Reading a Protease Surface: Problems in Minibinder Design

W99 is the landmark of this site: a target tryptophan on a loop, offering a broad aromatic face. Near it lie greasy L51 and L54, the positive charges of K110 and R15, and the loop residues L14 and P131. The target is a hydrogenase maturation protease from Chloroflexota, one of a family of enzymes that trim hydrogenase precursors as they mature. The binder is a 94-residue minibinder. Every pose and verdict below is a model's prediction about the interface; nothing here was measured in a lab.

Target sequence: MTPPLLVCGLGQRLRGDDAVGLEAVARWVQAHPHLANHPQVRVLILESPGLTLLGPLGEARAALLVDAVRSGAPPGTLHHLTPEQAQAFAAGHASAHGWGLAETLLLAQKVGHPLPEEIHILGIEIQRLDPGETLLSPSVAKALPQVDAAITQWLSARLPPPTSPARQHGVYRKSQRNRK
Starting binder sequence: MRRREYVVLEIAFYDENGKLYAVMEVNIDEDYDFDLETLVRKILAAAERELGKPLTKIDAKVEDGIIELEARDDDGNRYTAYAFPEVVEREEEE

The two are predicted to dock like this:
Amino acid sequence: MTPPLLVCGLGQRLRGDDAVGLEAVARWVQAHPHLANHPQVRVLILESPGLTLLGPLGEARAALLVDAVRSGAPPGTLHHLTPEQAQAFAAGHASAHGWGLAETLLLAQKVGHPLPEEIHILGIEIQRLDPGETLLSPSVAKALPQVDAAITQWLSARLPPPTSPARQHGVYRKSQRNRK
Amino acid sequence: MRRREYVVLEIAFYDENGKLYAVMEVNIDEDYDFDLETLVRKILAAAERELGKPLTKIDAKVEDGIIELEARDDDGNRYTAYAFPEVVEREEEE
């Protein structure tokens, strides 16, 4: 069977904007159930998964990982990163939580753990990490529609095209007959 | 709903064919100084429990903040584990 395309939202609830990856993917699932339930698509929403991400990554043919980043760019900025670029982000900024996505990917490379040929990290620039905070900051929340579009575009480019829209078959049928 | 932080040892355990067998967590007592010998013992015990058979340590070291453990079973099969401490948030109740 064809290994799936993995879409994974990452983060922590109750840490302000660190929930943005979780929220973005959760909202995307609600808005796009046909894509989210596609037989070739696996969607995971994982709060601080640590090394448990290794299993799904090893089973996927390609992965889209949606997570918070802090790089000094304006909050709400979307970054399209390779694993190597995400590691550079981590190396330039101390993590409040220690090990995270970049460290998990580094470990996978170090030990030769199977990874899909393509890993795309969609990083959402955040503003605040207040403990106990449940709301996304306004500038971060405003980015959610762009994240939704990015997830949809990423999947649509890697899935087979739809076979026939229902409206097209109705349009090209000659409903009126030239009969008497 | 109350959530609190815990310090855990997160462990990736690979089988004799180099395939990921399990990912495990071990709660680390706050009183520990993260003595390598104690952490290695906890990793080995978690691996034995998951595999369902005894393991003997071959080697253990720390590289780049990662504890690396090599072990063997009674049949001579070799296993590897990679572990590091991590702070995680968990609910206090189900």
């Amino acid at each position: 069977m064809t290994p799936p395309l993995l879409v994974c939202g990452l983060g922590q609830r109750l840490r302000g904007d660190d929930a943005v990856g979780l929220e973005a993917v959760a909202r995307w699932v609600q808005a796009h159930p046909h894509l989210a339930n596609h037989p070739q698509v696996r969607v995971l929403i994982l709060e601080s998964p640590g090394l448990t991400l290794l299993g799904p990554l090893g089973e996927a043919r390609a992965a889209l990982l949606v997570d918070a980043v802090r790089s000094g760019a304006p909050p709400g900025t979307l970054h399209h990163l390779t694993p190597e670029q995400a590691q550079a982000f981590a190396a330039g900024h101390a993590s409040a939580h220690g090990w995270g996505l970049a460290e998990t990917l580094l470990l996978a490379q170090k030990v030769g753990h199977p990874l899909p040929e393509e890993i795309h990290i969609l990083g959402i620039e955040i503003q605040r990490l207040d403990p106990g905070e449940t709301l996304l900051s306004p500038s971060v929340a405003k980015a959610l529609p762009q994240v939704d579009a990015a997830i949809t575009q990423w999947l649509s480019a890697r899935l087979p095209p739809p076979t026939s829209p229902a409206r097209q078959h109705g349009v090209y049928r000659k409903s009126q007959r030239n009969r008497k | 709903m109350r959530r609190r932080e815990y310090v855990v040892l997160e462990i990736a355990f690979y089988d004799e064919n180099g395939k990921l067998y399990a990912v495990m967590e071990v709660n680390i007592d706050e009183d520990y100084d993260f003595d390598l010998e104690t952490l290695v013992r906890k990793i080995l015990a978690a691996a034995e429990r998951e595999l369902g058979k005894p393991l003997t340590k071959i080697d253990a070291k720390v590289e780049d903040g990662i504890i690396e453990l090599e072990a063997r079973d009674d049949d001579g099969n070799r296993y590897t584990a990679y572990a590091f401490p991590e702070v995680v948030e968990r609910e206090e109740e189900e």

In the starting model, binder strands 1 and 5 lie along L51 and W99, while binder acids E63, D64 and E68 surround the target's K110. Each round changes the running best, which is replaced only when a variant is predicted to bind better.

Round 1. Problem: Does the binder bind the target better with E63K and D64A? E63 ends strand 3 and D64 sits in the loop after it; both form salt bridges with the target's K110.
Solution: No, worse, by prediction, and the starting design remains the running best. The model gives no trustworthy pose, so the new contacts can't be read. A likely reason is charge: K63 brings a positive group towards positive K110, just as D64's negative one disappears.

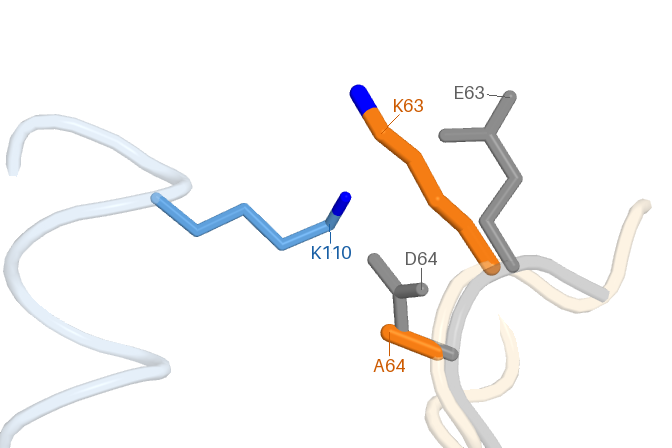
Close-up of E63K and D64A near the target's K110, with the old side chains gray, the new ones orange and the target blue, the variant laid onto the earlier design's pose. Here and below, any dashes link polar atoms that lie close in one sampled model; the discussion ignores those that don't recur across predictions.

Round 2. Problem: If A12G, L20I, E68Y and F84L were made, would you call the result a stronger or weaker binder? On strand 1, A12 lightly meets the target's L51 and L54. L20, in a loop, rests on L54 and H113. E68 on strand 4 pairs with K110, and F84 on strand 5 covers L51 and W99.
Solution: Weaker, and by a large predicted margin; the running best is unchanged. Again no pose is reliable. Losing E68's negative charge beside K110 may contribute, but four changes came together and none can be singled out.

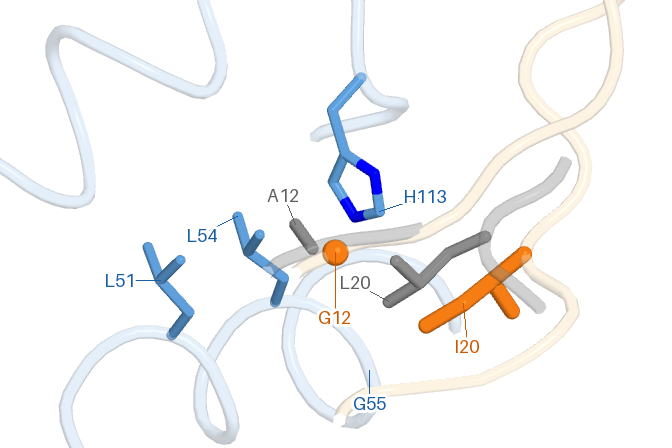
Close-up of A12G and L20I near the target's L51, L54, G55 and H113, the variant laid onto the earlier design's pose.

Round 3. Problem: Is the pair R3Y and F84V something I'd regret ordering, binding-wise? R3, early in strand 1, lies on the target's L14 and forms a salt bridge with E47. F84 covers L51 and W99.
Solution: No, it is predicted to improve binding greatly, and it becomes the running best. Y3 keeps the contact with L14 but gives up the salt bridge; V84 still meets W99. Perhaps an aromatic ring suits greasy L14 better than a charged arginine does, though the gain belongs to the pair.

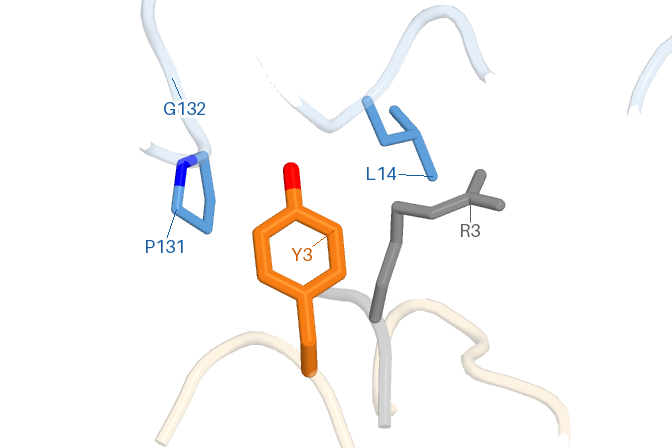
Close-up of R3Y near the target's L14, P131 and G132, the old binder laid onto the new pose.

Round 4. Problem: I'm tempted to drop Y14K, V23L and E89P from the panel. Would that mean missing a better binder? Y14 on strand 1 touches the target's V111 and hydrogen-bonds to H113. V23 on strand 2 sits against L51 and T52, and E89 on strand 5 forms a salt bridge with R15.
Solution: No, drop it; binding is predicted to fall sharply, and the running best stays. The binder shifts in its pose. K14 still meets V111 without the bond to H113, L23 keeps only L51, and P89 lies against Q12 and R15. Y3 gains G132, I66 gains L106 and Y82 gains K110, but E63 and D64 lose their salt bridges with K110. A new positive charge at 14, close to K110, is a plausible part of the trouble.

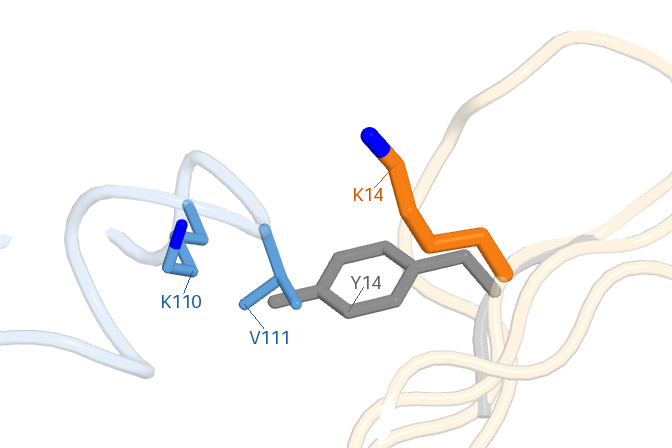
Close-up of Y14K near the target's K110 and V111, the old binder laid onto the new pose.

Round 5. Problem: Judge the variant with E86S and E89D: does binding to the target drop? Both residues are on strand 5, E86 against the target's W99 and E89 in a salt bridge with R15.
Solution: No, it is predicted to hold steady, so the running best is kept. S86 makes only light contact with H97, G98 and W99, while D89 preserves the salt bridge. That fits a swap that keeps the negative charge facing R15.

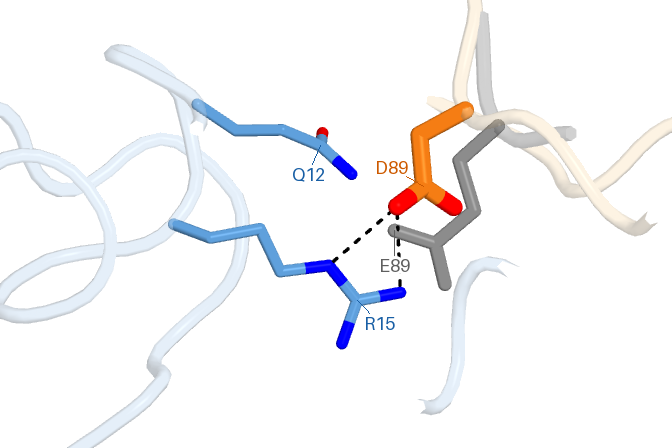
Close-up of E89D near the target's Q12 and R15.

Round 6. Problem: I'm worried G65D, E86D and E91Y might wreck binding. Should I be? G65, in a loop, and E91, near the end of strand 5, have no steady contact with the target; E86 lies against W99.
Solution: No, the change is expected to enhance binding, and it becomes the running best. D86 stays on W99 and its side chain now hydrogen-bonds to that residue's backbone. D65 and Y91 still find no steady partner. The new polar bond may help, but the three changes weren't separated.

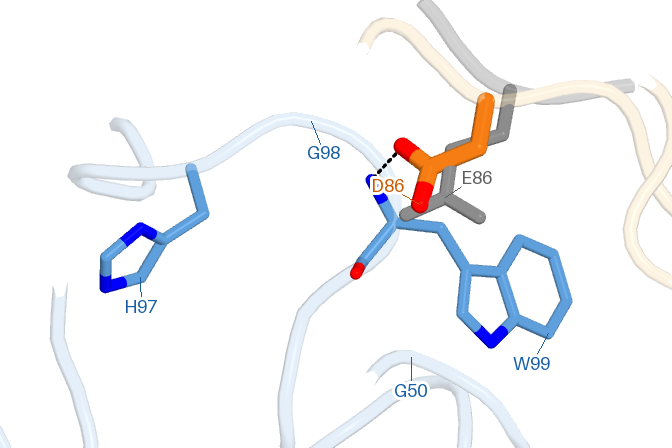
Close-up of E86D near the target's G50, H97, G98 and W99.

Round 7. Problem: Does the binder bind the target better with E63D and P85Y? E63 pairs with K110, and P85 on strand 5 just reaches W99.
Solution: No, about the same, by prediction; the running best stays. D63 holds the salt bridge and also lies against K110, and Y85 touches W99 as lightly as the proline did. Charge is conserved at 63, which probably explains the small effect there.

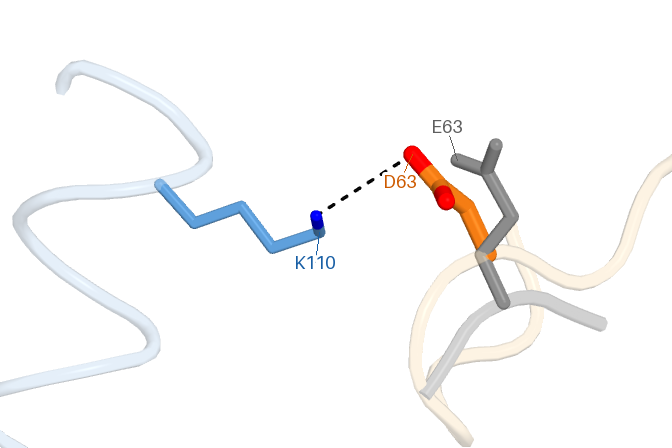
Close-up of E63D near the target's K110.

Round 8. Problem: If E10D, Y14L, L20K and D86T were made, would the result be a stronger or weaker binder? E10 on strand 1 lies on the target's G50 and L51. Y14 meets V111 and H113, L20 covers L54 and H113, and D86 contacts W99 and bonds to its backbone.
Solution: Weaker, and much so in the prediction; the running best is kept. No dependable pose emerges. L20K puts a charge where a greasy side chain had covered L54, a likely cost, though the round can't apportion blame.

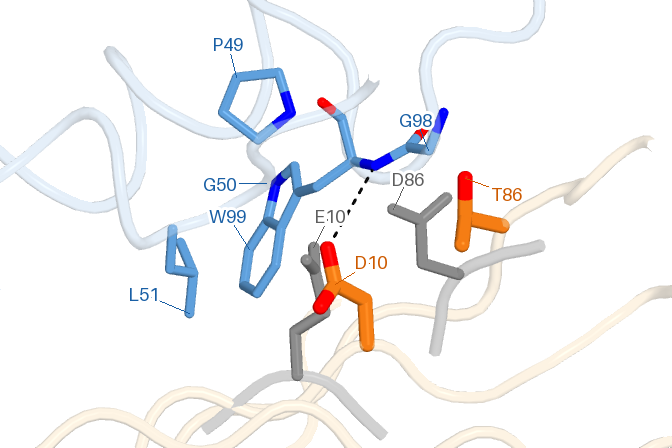
Close-up of E10D and D86T near the target's P49, G50, L51, G98 and W99.

Round 9. Problem: Would I regret ordering E10I, I11A and V23S, binding-wise? E10 lies on G50 and L51, its neighbor I11 grazes L51, and V23 sits against L51 and T52.
Solution: Probably; predicted binding gets far worse, and the running best stands. The pose is too uncertain to interpret. One possible factor is V23S, which trades a greasy side chain beside L51 for a small polar one.

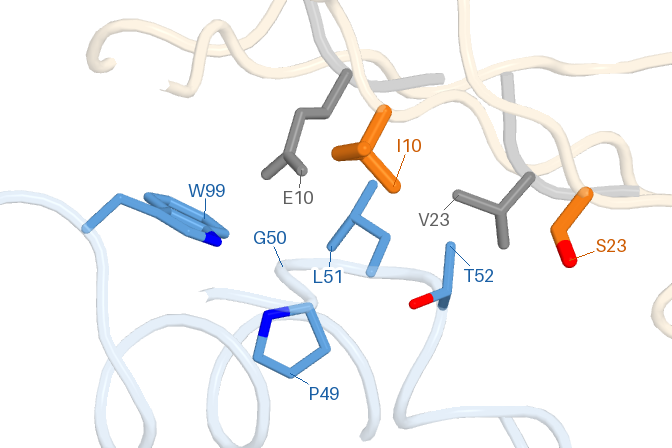
Close-up of E10I and V23S near the target's P49, G50, L51, T52 and W99.

Round 10. Problem: Suppose Y3R, E10R and E89L are cut from the panel. Is a better binder lost? Y3 rests on L14, E10 on G50 and L51, and E89 pairs with R15.
Solution: No, cut them; binding is predicted to decline, and the running best remains. R3 moves to P131. R10 keeps G50 and L51 and its side chain adds a hydrogen bond to the backbone of S48, while L89 lies on L14. Contacts are plentiful, so they don't explain the loss. Charge might: two acids go and two arginines arrive on a surface facing R15.

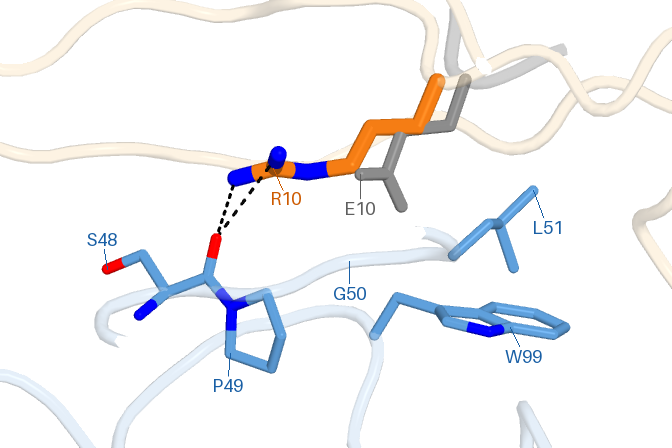
Close-up of E10R near the target's S48, P49, G50, L51 and W99.

Round 11. Problem: Judge the variant with E5Y and E10I: does binding to the target drop? E5 on strand 1 lightly meets R15, and E10 lies on G50 and L51.
Solution: Yes, it is predicted to drop steeply; the running best is unchanged. Y5 has no steady contact, I10 keeps only L51, and V84 loses its own contact with L51. The loss of two negative charges, one of them near R15, is a reasonable suspect.

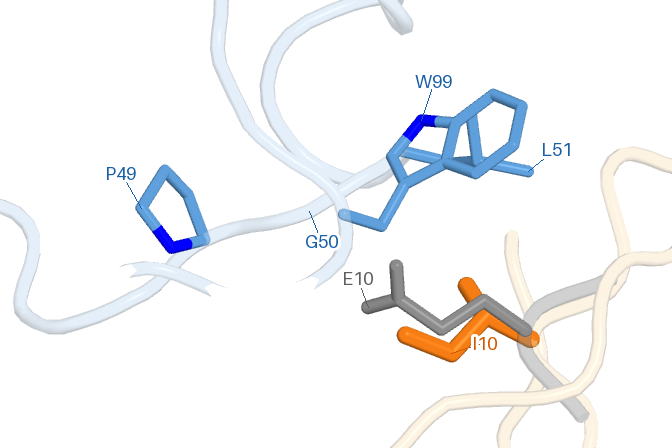
Close-up of E10I near the target's P49, G50, L51 and W99.

Round 12. Problem: Could E5D and A12N wreck binding? E5 brushes R15, and A12 brushes L51 and L54.
Solution: Yes, binding is predicted to worsen greatly, so the running best stays. There is no reliable pose to inspect. E5D keeps its charge, so suspicion falls on A12N, which sets a larger, polar side chain near two leucines.

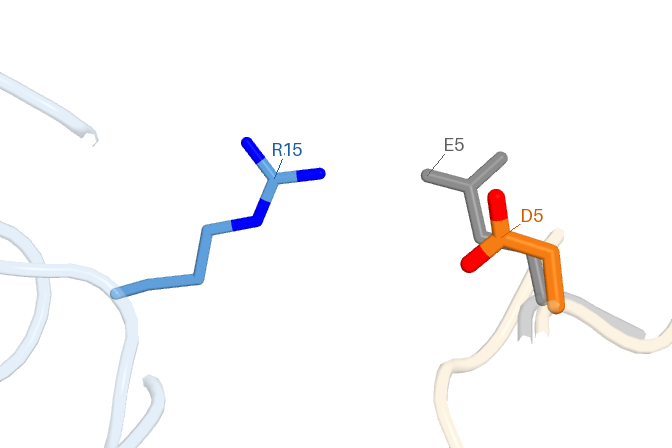
Close-up of E5D near the target's R15, the variant laid onto the earlier design's pose.

Round 13. Problem: Does the binder bind the target better with E5D and E63L? E5 brushes R15, and E63 forms a salt bridge with K110.
Solution: No, about the same, by prediction; the running best is kept. Neither D5 nor L63 has a steady contact. D64 and E68 still offer negative charge to K110, which may be why E63 can be spared. E5D being tolerated here also strengthens the case against A12N in the previous round.

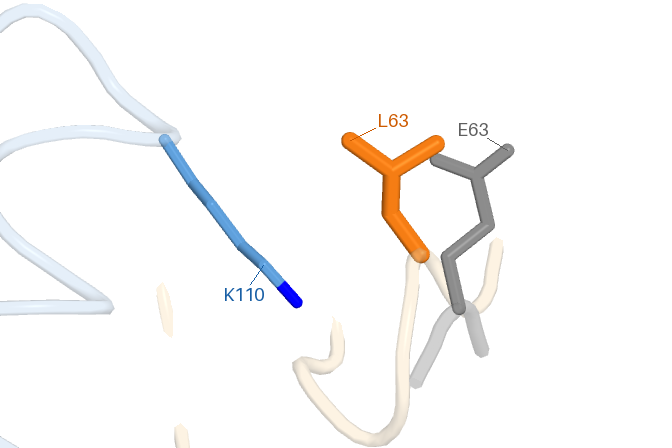
Close-up of E63L near the target's K110.

Round 14. Problem: With V84Y and P85F made, is the binder stronger or weaker? V84 covers L51 and W99, and its neighbor P85 barely reaches W99.
Solution: Weaker, by a wide predicted margin; the running best stands. Y84 keeps both contacts and adds a hydrogen bond to W99, F85 still only grazes W99, and E10 loses G50. The listed contacts don't account for so large a fall; the extra bulk of two aromatic rings is one possibility.

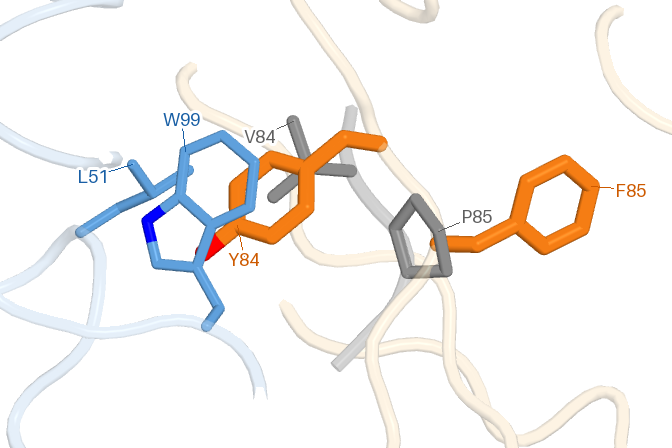
Close-up of V84Y and P85F near the target's L51 and W99.

Round 15. Problem: Is the set E10D, L39Q, P85L and E89V one to regret ordering? E10 lies on G50 and L51, L39 on helix 1 has no steady contact, P85 grazes W99, and E89 pairs with R15.
Solution: No, it is predicted to improve binding, and it becomes the running best. D10 keeps G50 and L51, Q39 stays without a partner and L85 still grazes W99. V89 gives up the salt bridge, lies on L14 and makes a hydrogen bond to Q12 through its own backbone. Y3 gains G132 and a bond to the backbone of P131, and V88 gains S48. A greasy side chain beside L14 is a sensible fit, but credit is shared among four changes.

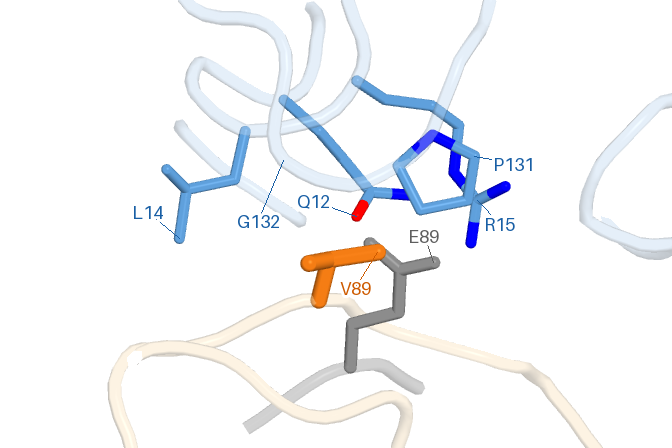
Close-up of E89V near the target's Q12, L14, R15, P131 and G132.

The design from Round 15 is the overall best, predicted to bind far better than the start.

Final binder sequence: MRYREYVVLDIAFYDENGKLYAVMEVNIDEDYDFDLETQVRKILAAAERELGKPLTKIDAKVEDDIIELEARDDDGNRYTAYAVLDVVVRYEEE

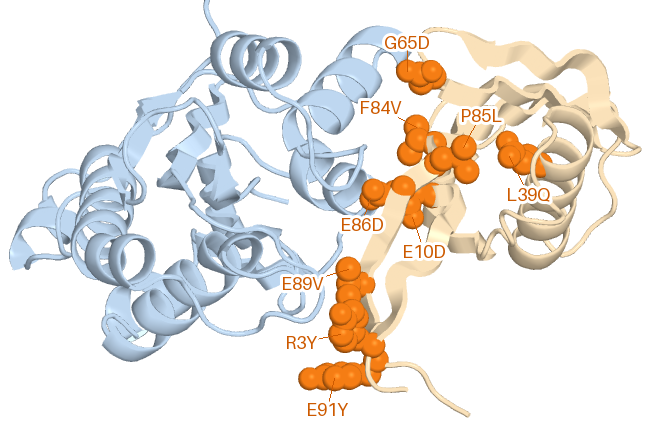
The whole final complex, target pale blue and binder pale orange, with the side chains that differ from the start as orange spheres.

What does this target want from a binder? The predictions favor negative charge around K110, from D64 and E68. Position 63 is more forgiving: aspartate or leucine costs nothing noticeable, while lysine appears only in a losing round. Near R15, an acid at position 5 is the safe choice.

Against L51, L54 and W99 they favor compact, greasy side chains: L20, V23 and V84. Leucine and tyrosine at 84 appear only in losing rounds, and valine arrived with a large gain. Position 12 is best left as alanine, with asparagine the clearest suspect of all. Position 10 does well as glutamate or aspartate beside G50 and L51; isoleucine and arginine there only accompany losses.

At the edges, Y3 suits L14 and P131, and Y14 suits H113. D86 can bond to the backbone of W99, though glutamate and serine were about equal to each other there. At 89, valine beside L14 belongs to the best design, but leucine also reached L14 in a losing round, so that lesson is tentative.

Avoid adding positive charge near K110 or R15, polar groups against the leucines, and extra bulk at 84. Most of these changes were tested in company, so treat each as a lead to test alone.